Student: A tyrosine with an exposed backbone sits at the heart of this site, on a strand of a response regulator receiver protein from Desulfovibrionales.

The target: MLVVDDEQDFVETLVKRMERRGFKVTGVGSGQEALLLLGKEHFDVIILDVMMPGMDGIETLREIKLAWPKIQVILLSGHGGEEMGIRGMAYGAYAYLLKPVALKTIVETAYTAFEEAGVR

The starting binder: MSKRIIIAFYDKNGRLLMMKAVPDREPTESEKKEVEEVKEELKSNPEFREFMKTTKIKSYNGDNKIFKLLAAYAYYKMLKR

Predicted complex (target, then binder):
């Protein structure tokens, strides 16, 4: 699994939680880093912060789904509203979670997305 | 990727909590059986009934009552755990 968020402490905490669930998890701080890794490594699920500096998370989602349509993308947003969520879902996001959201909700959503990818 | 219905969940104050995609197709026999189990849970579980009363649920790009209820129960269980 890949976690994409510029808040390093959040990434480290989420990665540790997901590793306890038995996932191999990589954390990166930008959409650009995420896209470079996707060219080199396989991921089933991506947790993607919408509001990162430098690159629009919705456009990052669009690029991911165009190139790797089977990857399940879960969007996280601290400031997005209904309209941003609808845009993300239209580009093929698995789910859109609005912060503040419990870490367990993120982990369970990612686990469910992973299971659905594996069943298909 | 086919047409997708979007289910949005809001708290009692109208604040958006989550969105999730559900299929825009006929449910399978397994999914129909699952929804009957969820309906029984709704009858027997006061906490789930309270969740359904206090959570506003909207559909975009269509509506499917079976997948909507399945998504609602899945989200309820996720919050409960």
């Amino acid at each position: 699994m890949l976690v994409v968020d510029d808040e390093q402490d959040f990434v480290e905490t989420l990665v540790k939680r997901m590793e306890r669930r038995g996932f191999k998890v990589t954390g990166v701080g930008s959409g650009q880093e995420a896209l470079l890794l996707l060219g080199k490594e396989h991921f089933d699920v991506i947790i993607l912060d919408v509001m990162m500096p430098g690159m629009d998370g919705i456009e990052t989602l669009r690029e991911i789904k165009l190139a790797w349509p089977k990857i399940q993308v879960i969007l996280l947003s601290g400031h997005g509203g209904e309209e941003m969520g609808i845009r993300g879902m239209a580009y093929g996001a698995y789910a859109y979670l609005l912060k503040p959201v419990a870490l367990k909700t993120i982990v369970e959503t990612a686990y469910t997305a992973f299971e659905e990818a594996g069943v298909r | 990727m086919s047409k997708r219905i979007i289910i949005a969940f809001y708290d009692k104050n109208g604040r958006l909590l989550m969105m999730k995609a559900v299929p825009d197709r006929e449910p399978t026999e397994s999914e129909k059986k699952e929804v009957e189990e969820v309906k029984e849970e709704l009858k027997s579980n006061p906490e789930f009934r309270e969740f359904m009363k206090t959570t506003k649920i909207k559909s975009y790009n269509g509506d499917n009552k079976i997948f909507k209820l399945l998504a609602a129960y899945a989200y309820y269980k996720m919050l409960k755990r």

How do they meet?

Tutor: That tyrosine is Y96. The binder's second strand pairs with the target's through backbone hydrogen bonds, L17 to L98 and M19 to Y96. Binder Y10, K58 and Y60 engage target E82, while the end of the binder's third helix meets target K104 and E108. All structures and binding effects here are computed predictions, not experimental findings.

Student: What does R15A+L79E do to the binder?

Tutor: It ranks about level with the start, which remains the working design. Binder loop residue 15 loses its hydrogen bond to the target's K99 backbone. On the third helix, residue 79 trades a backbone hydrogen bond to target K104 for a bond to T105. The effects may be small, or may cancel.

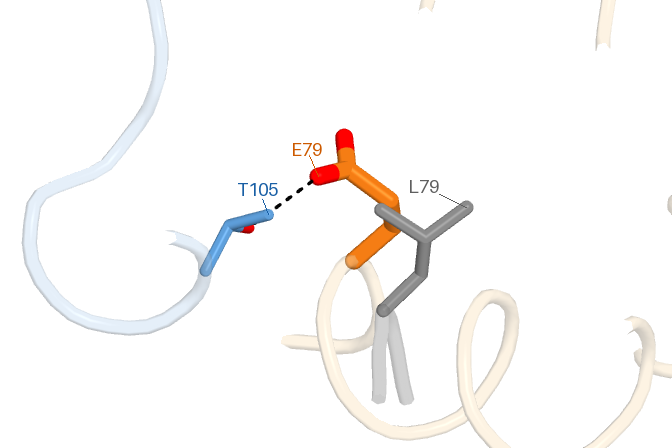
L79E beside target T105, with the old side chain gray, the new one orange and target residues blue. Throughout, dashed lines are the polar contacts of just the one model drawn; the description keeps to bonds found in a majority of the models.

Student: And M19W, on the pairing strand?

Tutor: It is predicted to weaken binding greatly and is dropped. The methionine lies against target E82, G85, I86, M89 and Y96. With tryptophan, the binder has no reliable placement, so new contacts cannot be described. Perhaps the rigid double ring is too bulky to fit while the strands stay paired.

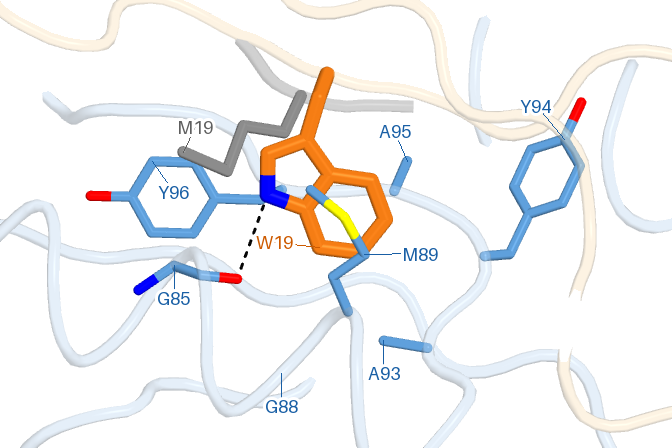
M19W with target G85, M89, Y96 and their neighbors.

Student: What about Y10F, on the first strand?

Tutor: It is predicted to be tolerated, without gain, so the working design stands. Removing the hydroxyl ends a hydrogen bond to target E82, but the ring now rests against that glutamate. The bond appears dispensable.

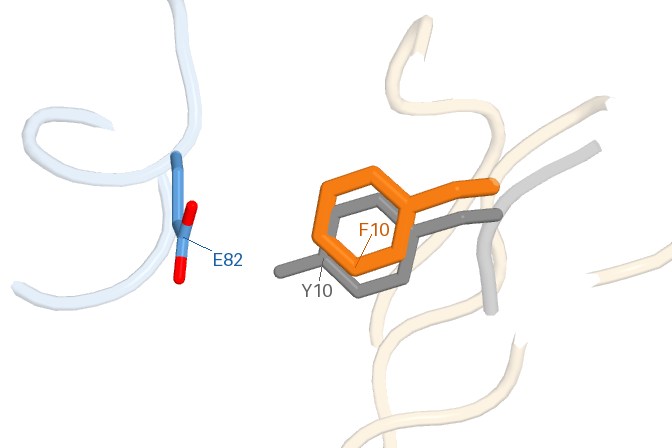
Y10F beside target E82.

Student: How does T28S+V35S fare?

Tutor: The ranking hardly moves, and neither is kept. Binder residue 28 is in a loop and 35 in the first helix. Neither has a lasting contact with the target before or after, which probably explains the indifference.

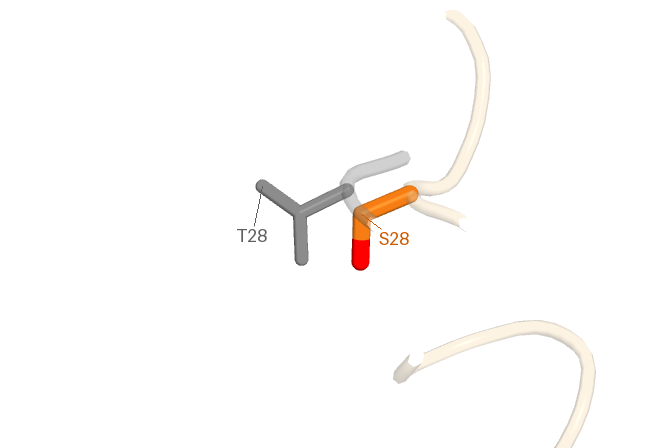
T28S, with no target residue near enough to draw.

Student: And R81N, at the binder's tip?

Tutor: Predicted binding is essentially unchanged, and arginine stays. Both residues hydrogen-bond to target K104 through their backbone, which needs no particular side chain.

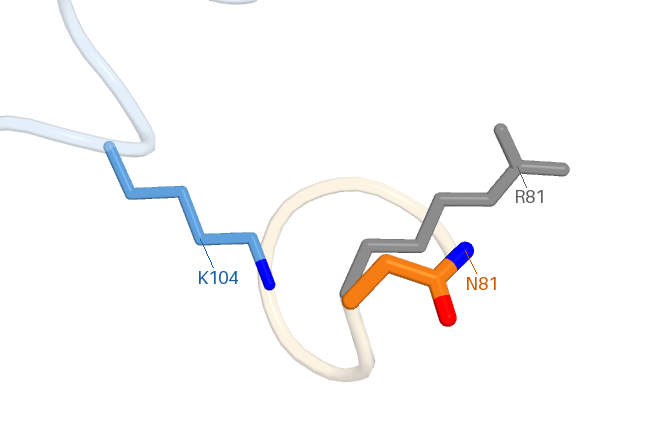
R81N beside target K104.

Student: What happens with Y60K, on the third strand?

Tutor: This mutant ranks alongside the working design and does not replace it. The tyrosine hydrogen-bonds to target E82 and lies against E82 and I86. Lysine instead forms a salt bridge with E82, while binder Y10 and L16 settle against that glutamate. It looks like an even exchange.

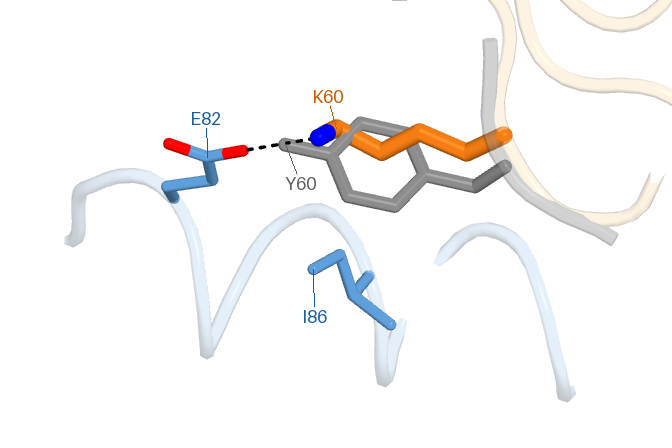
Y60K with target E82 and I86.

Student: And K80R, on the third helix?

Tutor: It is predicted to be neutral and is left out. Both side chains are long and positive, and each only grazes target K104.

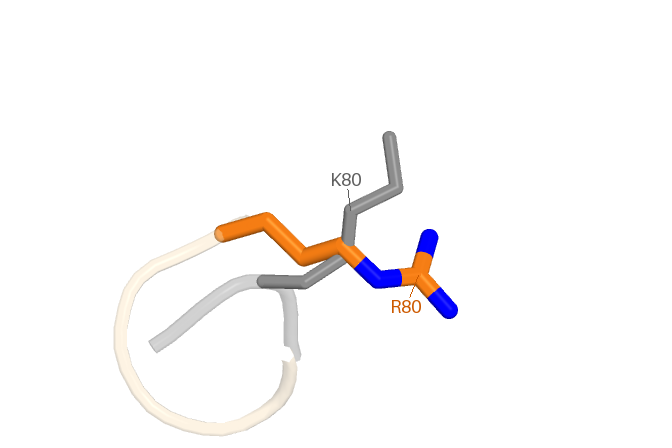
K80R, with no target residue close enough to show.

Student: What about M78S, on the same helix?

Tutor: It is predicted to strengthen binding and becomes the working design. Methionine rests on target E108. Serine keeps that contact, nestles against T105, and hydrogen-bonds to it through both backbone and side chain. Binder Y75 also reaches T105, although binder M19 and Y60 lose some packing, notably on target I86. A small polar residue plausibly lets the helix sit closer.

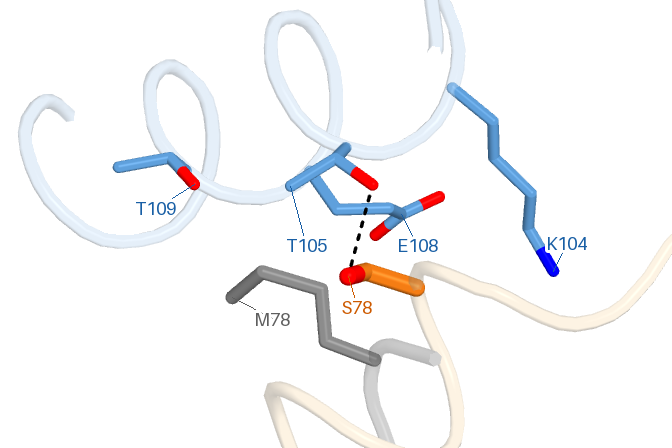
M78S with target K104, T105, E108 and T109.

Student: How does its neighbor respond to K77N?

Tutor: The ranking holds steady, so lysine remains. In this design, residue 77 hydrogen-bonds to target K104 through its backbone, and asparagine does the same.

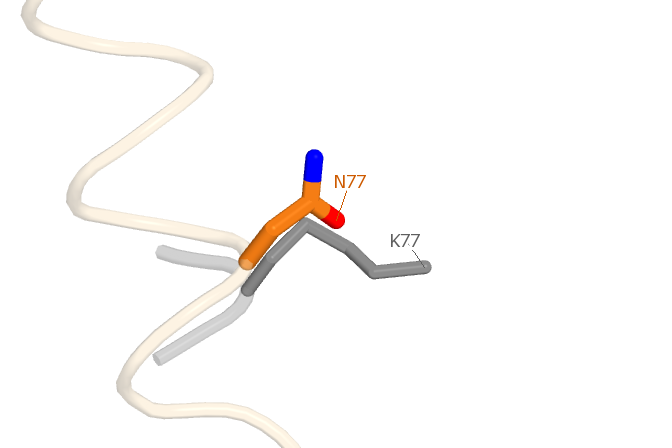
K77N, with no target residue within drawing range.

Student: And K20R, on the pairing strand?

Tutor: It ranks higher and joins M78S in the working design. Lysine hydrogen-bonds to target Y94 and leans on it. Arginine keeps the bond, shifts its packing to A95 and adds a salt bridge with E116. Its longer reach and broad charged tip may suit this spot, though that does not show which contact matters.

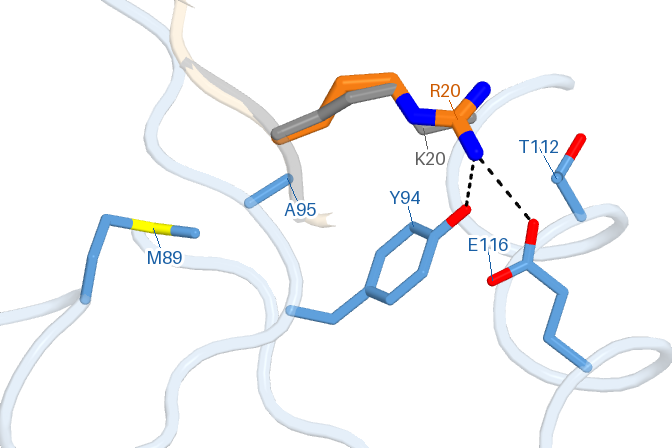
K20R with target Y94, A95, E116 and nearby residues.

Student: What does R15K+R20N do?

Tutor: Together they are predicted to be tolerated, but are not adopted. Binder residue 15 only skims target P100 either way. Asparagine at 20 gives up the Y94 hydrogen bond and the E116 salt bridge. Binder A21 also loses its backbone pairing with target Y94, and binder Y75 and S78 each lose a contact with T105. The contacts do not explain why the ranking holds.

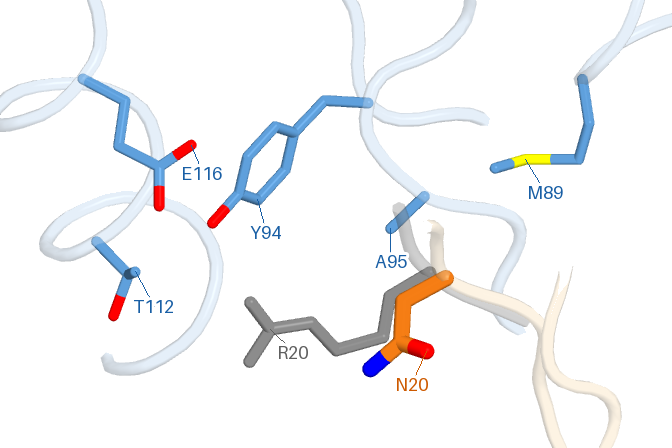
R20N with target Y94, A95, E116 and nearby residues.

Student: And S78A?

Tutor: That is predicted to be damaging, so serine stays. Alanine keeps the backbone hydrogen bond and packing with target T105, but loses the side-chain bond and the E108 contact. Smallness alone seems insufficient. The hydroxyl probably helps, although the previous mutant loses that bond without a predicted penalty.

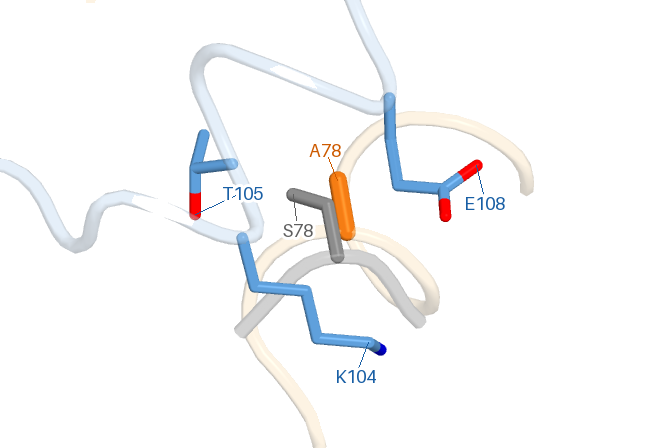
S78A with target K104, T105 and E108.

Student: How about M19F+K80Q?

Tutor: The pair is predicted to be advantageous, and both enter the working design. By now, binder M19 lies against only E82, G85 and M89 of the target. Phenylalanine also covers I86 and Y96, preserving the strand pairing. Residue 80 goes from a backbone hydrogen bond with target K104 to a glancing contact. Elsewhere, binder R20 and P23 gain packing on target Y94 and E116 respectively, and binder Y60 loses its bond to E82. A single ring may fill space that tryptophan overcrowds, but neither substitution is tested alone, so the credit cannot be divided.

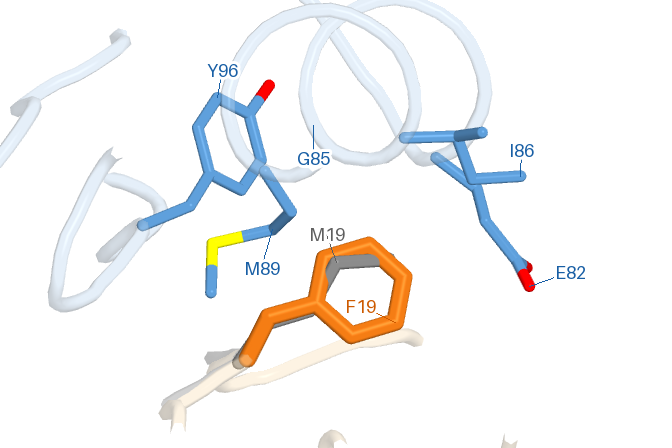
M19F with target E82, G85, I86, M89 and Y96.

Student: What does R81N do in this background?

Tutor: Predicted binding stays much the same, and the working design is unaltered. Arginine and asparagine both merely brush target K104 here, leaving little to gain or lose.

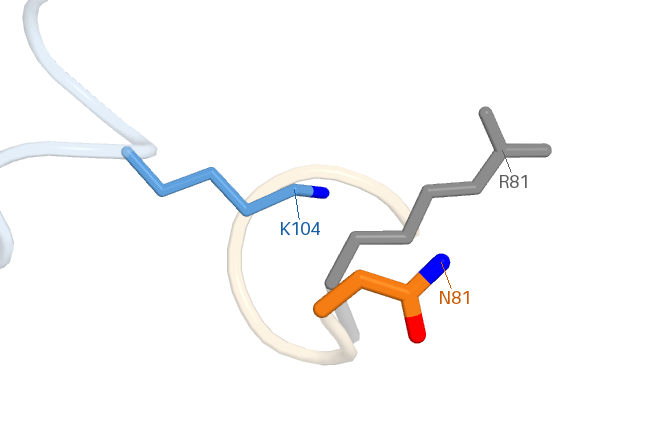
R81N near target K104.

Student: And R20I?

Tutor: It ranks about equal, so arginine is retained. Isoleucine still lies against target Y94 and A95, but forms neither the hydrogen bond nor the salt bridge, and binder P23 leaves target E116. Hydrophobic contact may compensate. Taken with the asparagine mutant, this suggests the salt bridge is optional and leaves arginine's edge over lysine uncertain in origin.

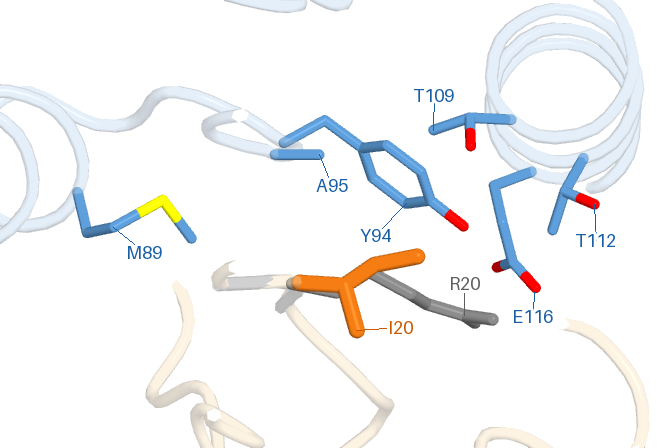
R20I with target Y94, A95, E116 and nearby residues.

Student: What about R81W?

Tutor: This mutant ranks lower and is set aside. Arginine scarcely reaches target K104, whereas tryptophan presses against it. The added contact does not account for the decline, though a bulky aromatic may sit poorly on this charged surface.

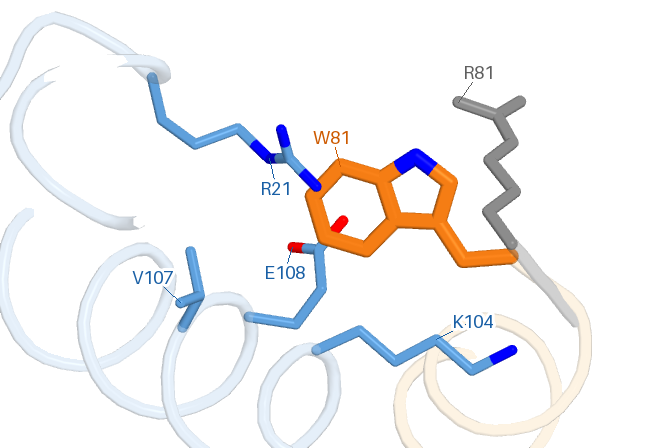
R81W with target R21, K104, V107 and E108.

Student: Which design comes out best overall?

Tutor: The one carrying M19F+K20R+M78S+K80Q, which ranks far higher than the start and has a confidently predicted interface.

Its sequence: MSKRIIIAFYDKNGRLLMFRAVPDREPTESEKKEVEEVKEELKSNPEFREFMKTTKIKSYNGDNKIFKLLAAYAYYKSLQR

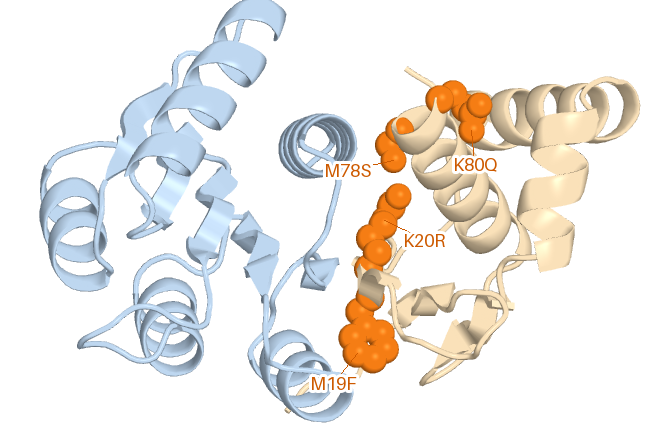
The whole final complex, target pale blue and binder pale orange, with side chains that differ from the start as orange spheres.

Student: So what does this target want from a binder?

Tutor: The predictions favor a paired strand, with binder residues 17, 19 and 21 bonding to the backbone of target L98, Y96 and Y94. Binder R4, I6, L16 and M18 support it, though they are never varied.

Position 19 favors a hydrophobic side chain over target G85, I86 and M89: methionine fits, and phenylalanine features in the best design. At 78, serine against target T105 and E108 is preferred to methionine or alanine. At 20, arginine outranks lysine, but isoleucine does about as well, as does asparagine alongside R15K.

Around target E82, binder position 10 accepts tyrosine or phenylalanine, and 60 accepts tyrosine or lysine. Near target K104, the polar swaps tried singly make little predicted difference. The predictions argue against tryptophan at 81 and, above all, at 19.